Nanobody recognition of the RelE endonuclease

The target is the mRNA-degrading endonuclease RelE of the RelBE toxin-antitoxin system from Actinomycetes.

Target sequence: MSESRTSGPYRVVLSSAAVRSLHKVPPRIAEALVTFAFVALADNPQRRGKRLVAEFAGLWSARRGDYRIIYEIDDEVRVVGIVRVAHRSEAYRAP

Starting nanobody, numbered sequentially along the chain: QVQLQESGGGLVQPGGSLRLSCAASGRTLSDSEVSWFRQAPGKEREFVATAILILGLAFYADSVQGRFTVSRDNAKNTVYLQMNSLKPEDTAVYYCAIPGDGDRRWGSYYWGQGTQVTVSS

Computed backbone of the complex, before any changes:
């Protein structure tokens, strides 16, 4: 393993929609969701969640308790884009 | 329109400290994700730190963990990068960046002009 390697995990970016959705979540839960995104999703976003299908194709979902993190993965620039967070009862509503 | 201005760079001896500033106009930083990147001559731009201002959290590249700290001054709409225990390897132009407006174009940022940091004896 290279001693000088700083590349590795994906860079996590919060969309404007993700920021708005975090405002609707209790503060301690929001902190836990963001920490999970910046640590676990940044490390391996494909392993930590599942690819969504149908009208949500192109998106991924990761579970944390009663909440879901909805995200995209851009392998060209190695970015995990957080689209929103939501309670499980609301996570997959059609637009 | 959104503008970012870095300042605080300069020449410093190894082991020294500098504090960089990233001041924003046209957009309030209090809810923003603000990132710091750096680019040394002949190298690719690399991630340094991200501040998640809404939650008061920060995340750092391994190479700067423990030496660099992000902070903010809401009254001045400014984010800071405190750089301690500087090494010659930290020599670079430092940039602050915030994600682009509202869309999900993940490679799109508003960038500042950069500020030069030179660490040499």
């Amino acid at each position: 393993m290279s001693e000088s390697r700083t590349s590795g995990p994906y860079r996590v970016v919060l969309s404007s929609a993700a920021v708005r959705s975090l405002h609707k979540v209790p503060p301690r839960i929001a902190e836990a969701l963001v920490t999970f995104a910046f640590v676990a999703l940044a490390d391996n976003p494909q392993r930590r969640g599942k690819r969504l299908v149908a009208e949500f194709a192109g998106l991924w979902s990761a579970r944390r308790g009663d909440y879901r993190i909805i995200y995209e993965i851009d392998d060209e620039v190695r970015v995990v884009g957080i689209v929103r967070v939501a309670h499980r009862s609301e996570a997959y509503r059609a637009p | 329109q959104v503008q970012l201005q870095e300042s605080g760079g300069g020449l410093v001896q190894p082991g020294g400290s500098l504090r960089l500033s990233c001041a924003a106009s046209g957009r309030t930083l209090s809810d923003s994700e603000v990132s710091w990147f750096r680019q040394a001559p002949g190298k690719e731009r690399e991630f340094v730190a991200t501040a998640i201002l809404i939650l008061g959290l920060a995340f750092y590249a391994d190479s700067v963990q423990g030496r660099f700290t992000v902070s903010r001054d809401n009254a001045k709409n400014t984010v800071y990068l405190q750089m301690n225990s500087l090494k010659p390897e930290d020599t670079a132009v430092y940039y602050c960046a915030i994600p682009g407006d509202g869309d999900r174009r993940w490679g799109s940022y508003y960038w500042g002009q950069g500020t030069q940091v030179t660490v040499s004896s």

All structures and outcomes described here are computed predictions, not experimental measurements.

1. The first mutant carries p.Ile52Thr in the binder's CDR2, where isoleucine rests against target Leu14 and Phe38. Computed binding goes down sharply, and the starting design remains the current lead. The mutant cannot be placed reliably on the target, probably because a smaller, polar side chain covers these two hydrophobic residues poorly.

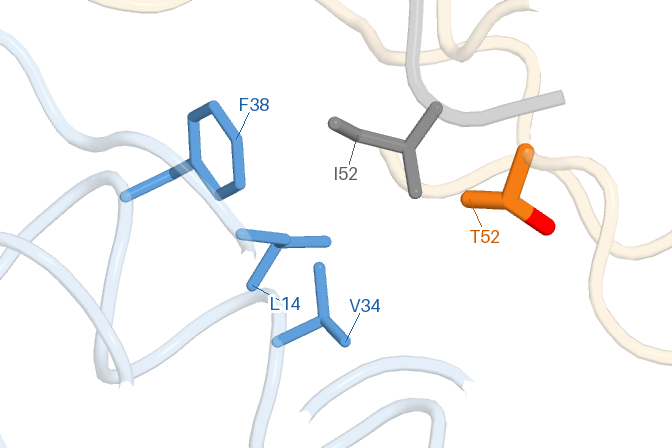
Binder p.Ile52Thr is shown with the old side chain in gray, the new one in orange, and target Leu14, Val34 and Phe38 in blue. Throughout, dashed lines are the polar contacts of just the one model drawn; the text follows the consensus of the predictions, so the two can differ.

2. In CDR1, p.Glu33Met replaces a glutamate that lies against target Val13 and hydrogen-bonds to the backbone of Leu14. The predicted effect is strongly negative. No dependable binding geometry emerges. Methionine offers similar reach without the polar tip, which suggests that the backbone hydrogen bond matters.

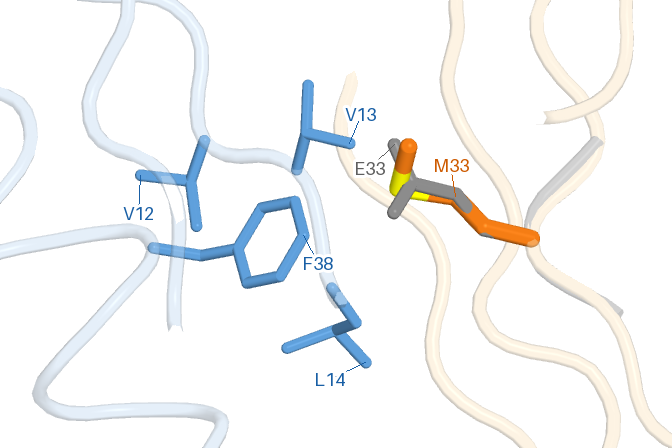
Binder p.Glu33Met is laid onto the earlier pose, beside target Val12, Val13, Leu14 and Phe38.

3. Binder Trp106 in CDR3 spans target Val13, Ser15, Glu72, Val79 and Gly81 and hydrogen-bonds to Glu72. The substitution p.Trp106Leu is predicted to be severely damaging, and leaves the arrangement of the complex uncertain. Leucine has neither the broad face nor the NH donor of the indole ring, and either loss could contribute.

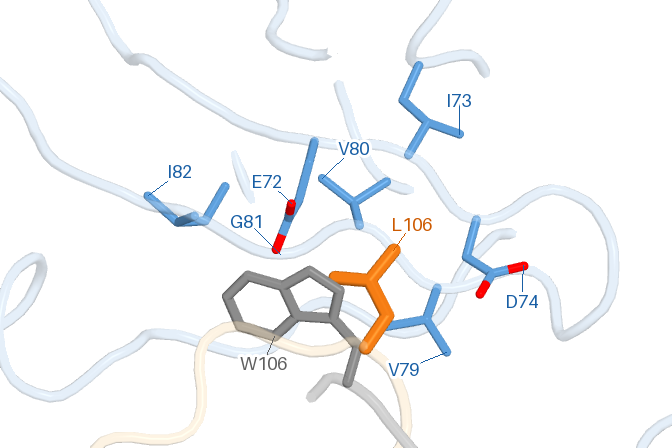
Binder p.Trp106Leu appears among target residues including Glu72, Val79 and Gly81.

4. Also in CDR3, p.Arg104Gln changes an arginine that contacts target Val83 and forms a salt bridge with Glu72. The mutant ranks lower than the current lead. Its contacts cannot be assigned with confidence, but losing the positive charge opposite Glu72 is a plausible cause.

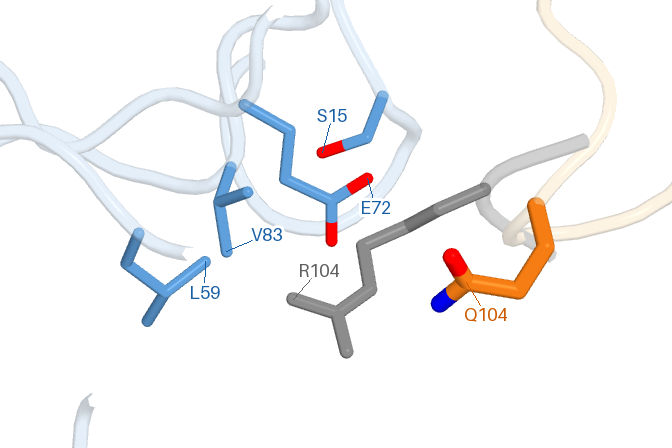
Binder p.Arg104Gln is shown with target Ser15, Leu59, Glu72 and Val83.

5. With p.Arg104Asn, a shorter amide replaces the same partner of target Glu72 and Val83. Computed binding goes down, and the binder has no well-defined placement. The two amides together suggest that, in this design, polarity alone cannot stand in for arginine's charge and reach.

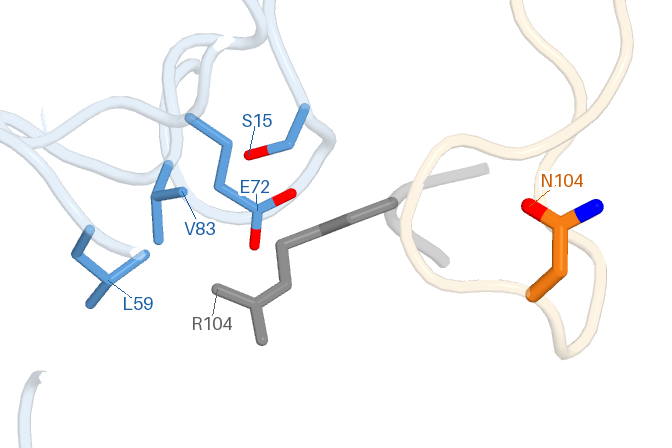
Binder p.Arg104Asn is superimposed on the earlier pose, near target Ser15, Leu59, Glu72 and Val83.

6. The CDR2 substitution p.Leu55Gly removes a side chain that sits against Ala30 and Val34 on a target helix. The modelled interface deteriorates greatly, with no trustworthy structure to inspect. Glycine probably leaves this nonpolar patch uncovered and may also loosen the loop.

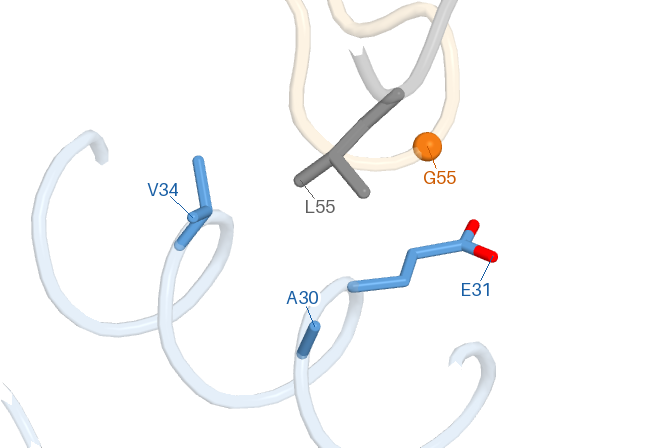
Binder p.Leu55Gly is laid onto the earlier pose, with target Ala30, Glu31 and Val34.

7. In CDR1, p.Asp31Val alters a residue that only grazes target Val19. The predicted effect is negative, and the binding orientation becomes uncertain. So slight a contact does not explain the result; aspartate may instead suit the loop's shape or its exposure to water.

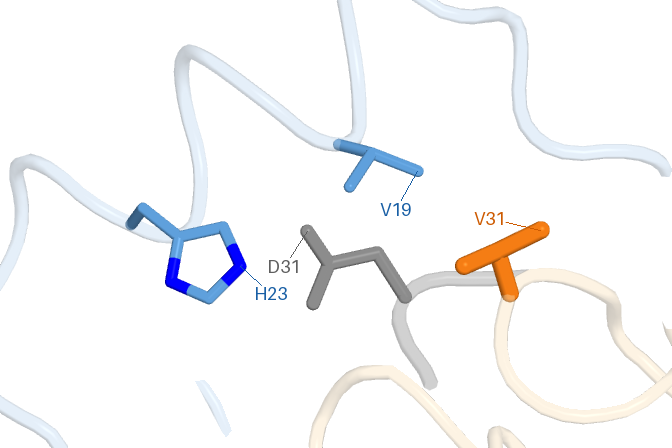
Binder p.Asp31Val is shown near target Val19 and His23.

8. The substitution p.Gly102Asn adds a side chain in CDR3, where glycine makes glancing contact with target Ser16. Computed binding goes up markedly, and this mutant becomes the current lead. Asn102 has no persistent target partner, but the binder shifts, bringing its framework Phe47 against target Thr6 and Arg11, and its Ala51 against target Met1. The benefit is probably indirect, perhaps arising from a change in the loop's preferred conformation.

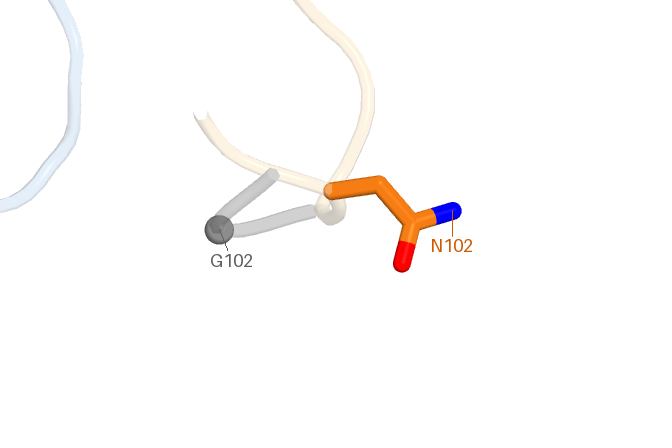
Binder p.Gly102Asn is shown with the old binder laid onto the new pose and no target residue near enough to draw.

9. Next, p.Glu33Gln neutralizes the binder glutamate that meets target Val13 and bonds to the Leu14 backbone. The modelled interface improves, and the substitution is carried forward with Asn102. Gln33 hydrogen-bonds to the backbone of both Val12 and Leu14. Elsewhere, binder Leu55 gains target Leu22, while binder Ala51 leaves target Met1. An amide both donates and accepts hydrogen bonds, so it probably complements this strand better than glutamate, which only accepts, or the largely nonpolar methionine.

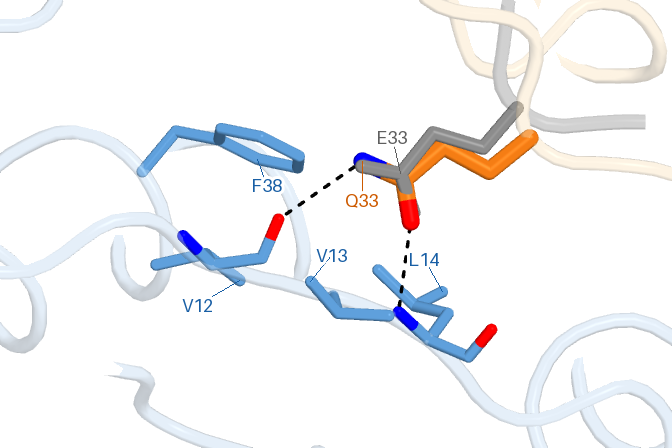
Binder p.Glu33Gln appears beside target Val12, Val13, Leu14 and Phe38.

10. The neighbouring CDR1 serine, which just brushes target Val19, is changed by p.Ser32Tyr. This is predicted to be advantageous, and Tyr32 joins Gln33 and Asn102 in the current lead. The tyrosine settles against target Ser16, while binder Phe47, Phe59 and Gln65 lose contact with target Thr6, Val34 and Arg5, respectively. The larger side chain may cover enough new surface to outweigh those losses.

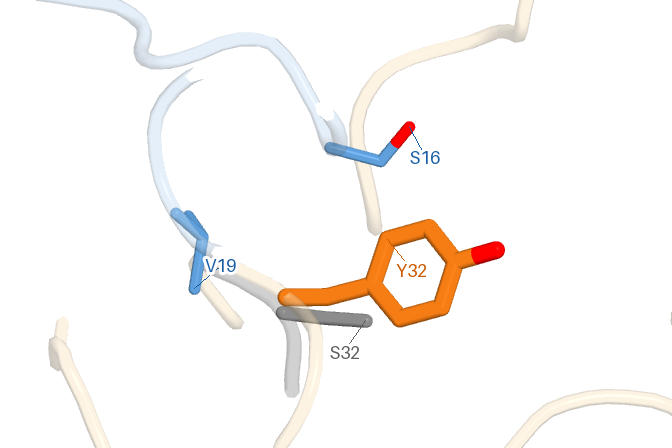
Binder p.Ser32Tyr is shown with target Ser16 and Val19.

11. In CDR3, p.Pro99Phe replaces a proline lying against target Val13. The mutant ranks lower. Phenylalanine keeps that contact and adds target Ser15, so the contacts alone do not account for the decline. Proline's compactness, or its restraint on the loop backbone, may be what counts.

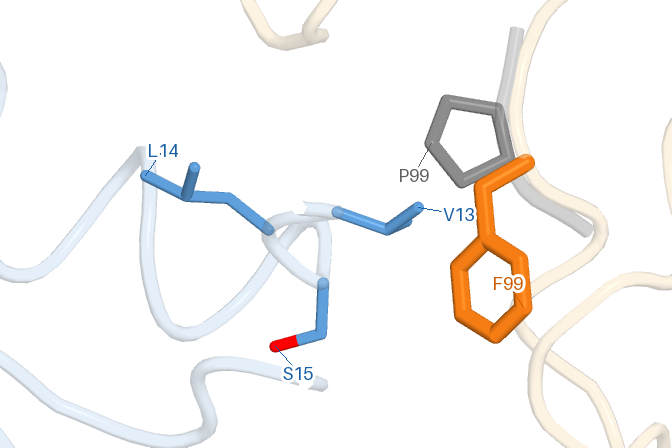
Binder p.Pro99Phe appears alongside target Val13, Leu14 and Ser15.

12. Binder Tyr109 in CDR3 hydrogen-bonds to target Arg11. With p.Tyr109Ser, computed binding goes down. Serine retains a hydroxyl but makes no lasting contact with the target, presumably because it is too short to reach the strand.

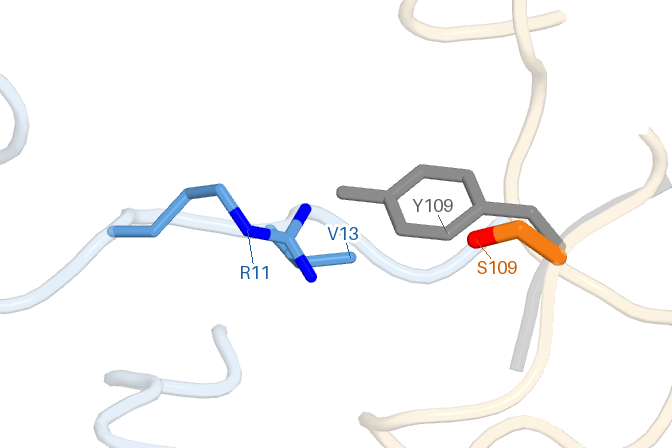
Binder p.Tyr109Ser is shown with target Arg11 and Val13.

13. The substitution p.Leu53Phe enlarges a CDR2 residue that has no regular target partner. The predicted effect is strongly negative. Phe53 meets target Met1, binder Gly56 and Ala58 form backbone-to-backbone hydrogen bonds with target Ser2, and binder Phe47 regains target Thr6. These additions do not explain the outcome, although all involve the target's N-terminal segment, which may be flexible and costly to hold in place.

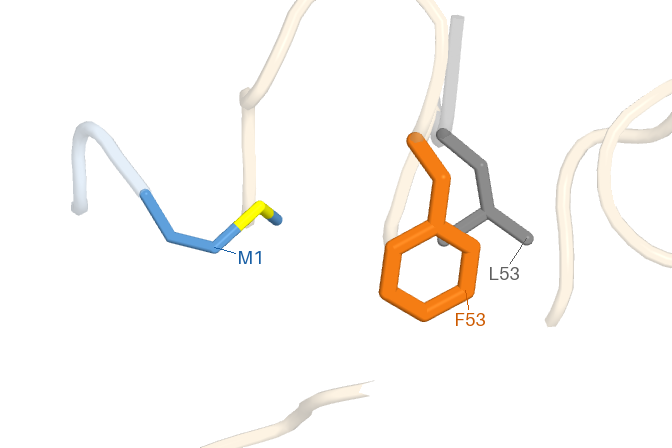
Binder p.Leu53Phe appears next to target Met1.

14. In CDR3, p.Asp103Leu puts a hydrophobic side chain in place of an aspartate with no consistent target contact. It is predicted to be tolerated, with little change either way, and the current lead stands. Leu103 reaches target Ser15, and binder Phe59 regains target Val34, but these contacts apparently bring little net benefit.

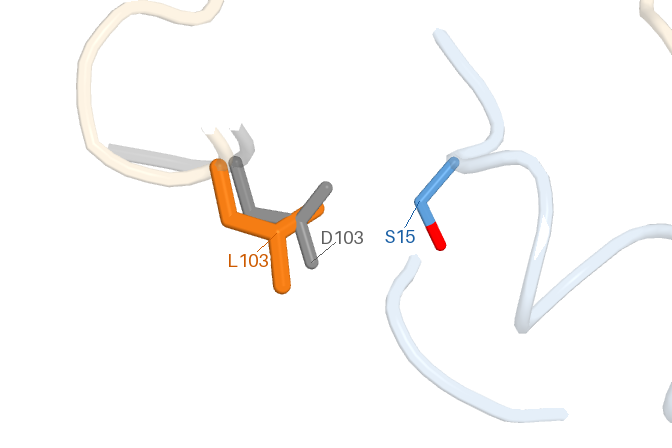
Binder p.Asp103Leu is shown beside target Ser15.

15. The same unengaged aspartate becomes small and neutral in p.Asp103Ser. Computed binding is essentially unchanged, and Asp103 is retained. Serine only skims target Glu72. Since acidic, hydrophobic and small polar residues fare alike, this position probably contributes little to recognition.

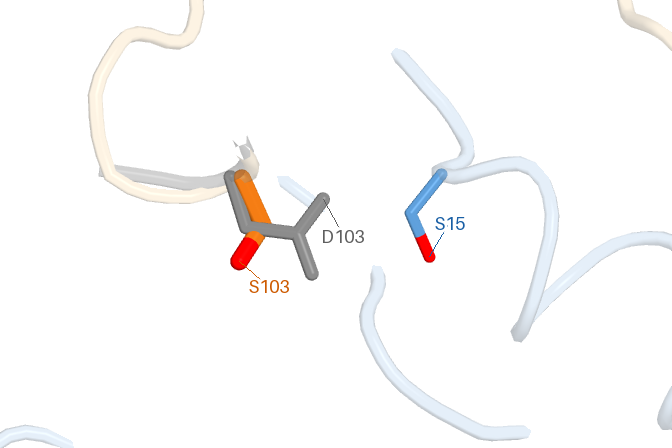
Binder p.Asp103Ser is drawn with target Ser15.

16. The substitution p.Tyr109Phe removes the hydroxyl from the binder tyrosine that hydrogen-bonds to target Arg11. The mutant ranks level with the current lead and is not adopted. The hydrogen bond disappears, and the ring lies against target Val13 instead. Set beside the serine mutant, this suggests that aromatic bulk matters more here than the hydroxyl.

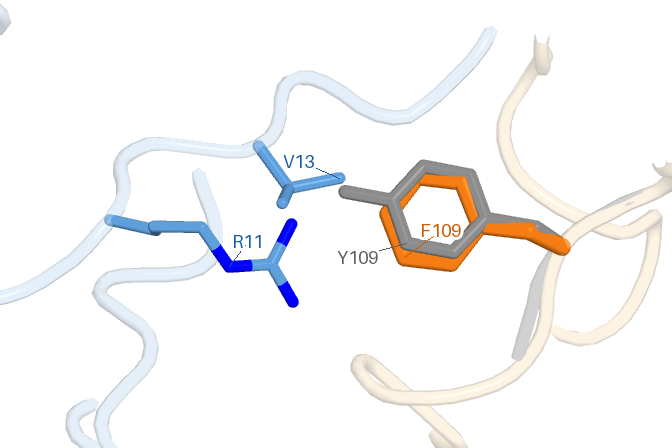
Binder p.Tyr109Phe appears with target Arg11 and Val13.

17. In CDR2, p.Leu55Ile moves the branch point of a side chain touching target Leu22, Ala30 and Val34. The predicted effect is neutral, and leucine stays. Isoleucine gives up Leu22 but keeps Ala30 and Val34. Given the glycine result, hydrophobic cover of that pair seems more important than exact shape.

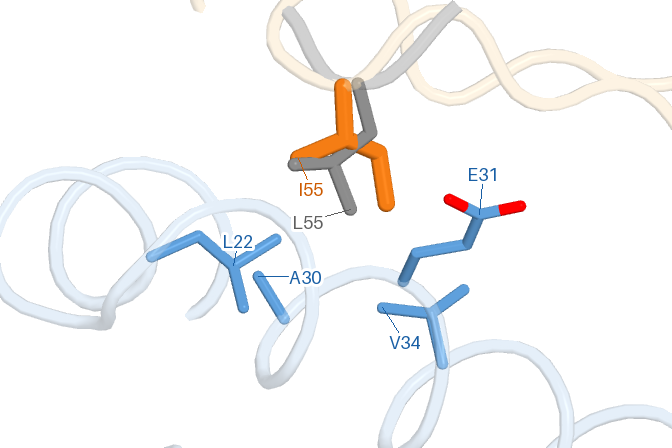
Binder p.Leu55Ile is shown with target Leu22, Ala30, Glu31 and Val34.

18. Binder Phe59 in CDR2 leans on target Thr35 and Phe38, and p.Phe59Ile makes it aliphatic. The modelled interface deteriorates severely. Isoleucine touches both residues and also Val34, but the binder shifts: its Tyr32, Ile54 and Leu57 lose target Ser16, Leu22 and Val34, respectively, while its Tyr109 comes to rest against target Arg11. The flat ring beside Phe38 may help set the orientation on which other contacts depend.

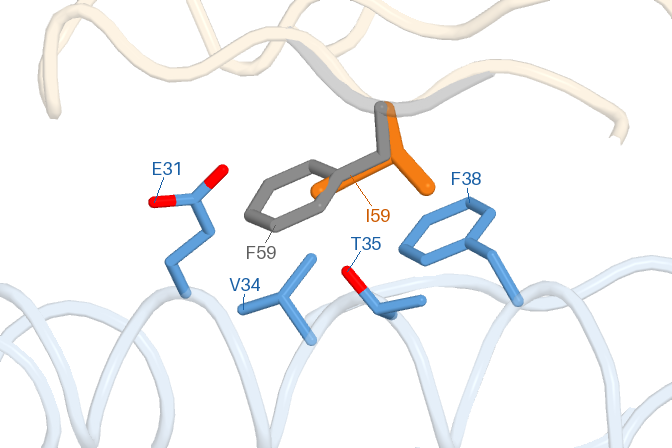
Binder p.Phe59Ile is shown with the old binder laid onto the new pose, near target Glu31, Val34, Thr35 and Phe38.

19. In CDR1, p.Asp31Thr replaces an aspartate that now lightly touches target Ser16 and Val19. The substitution is predicted to be damaging. Threonine keeps only a faint contact with Val19, and binder Phe59 regains target Val34, which explains little. Both threonine and the earlier valine are uncharged and beta-branched, so this site may prefer aspartate's charge or its backbone geometry.

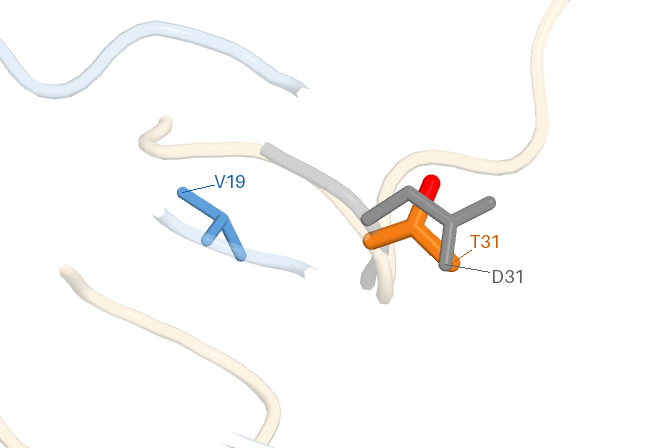
Binder p.Asp31Thr appears beside target Val19.

The best design overall is mutant 10, which combines p.Ser32Tyr, p.Glu33Gln and p.Gly102Asn. It ranks far higher than the starting nanobody, and its interface is predicted with confidence.

Final sequence: QVQLQESGGGLVQPGGSLRLSCAASGRTLSDYQVSWFRQAPGKEREFVATAILILGLAFYADSVQGRFTVSRDNAKNTVYLQMNSLKPEDTAVYYCAIPGDNDRRWGSYYWGQGTQVTVSS

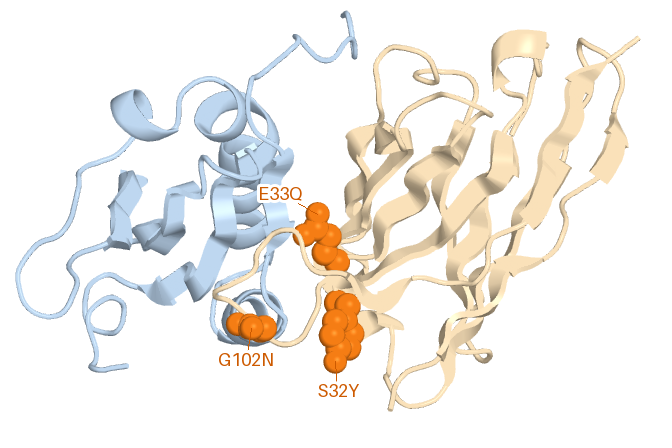
The whole final complex is shown with the target in pale blue, the binder in pale orange, and the side chains of binder Tyr32, Gln33 and Asn102 as orange spheres.

Against the target's helices, the predictions favor a hydrophobic CDR2. Binder Ile52 covers target Phe38 and the nearby strand residue Leu14, an aromatic Phe59 meets target Thr35 and Phe38, and either leucine or isoleucine at position 55 covers target Ala30 and Val34. Binder Thr50, Ile54 and Leu57 complete this surface, though their preferences are untested.

Along the target's strands, the predictions favor an amide at binder position 33 to pair with the backbone of target Val12 and Leu14, proline at 99, an aromatic ring at 109, and tryptophan at 106 to cover the sheet and hydrogen-bond to target Glu72. Binder Tyr32 is favored beside target Ser16, as is binder Asn102, apparently for an indirect reason. Arginine at 104 is preferred to either amide in the starting design, although its salt bridge is absent from the final interface, while position 103 accepts varied chemistry.

The changes to avoid, by these predictions, are a small polar residue at binder position 52 or 109, glycine at 55, methionine at 33, an aliphatic replacement for the ring at 59 or 106, valine or threonine at 31, and phenylalanine at 53 or 99, even where the substitution adds contacts.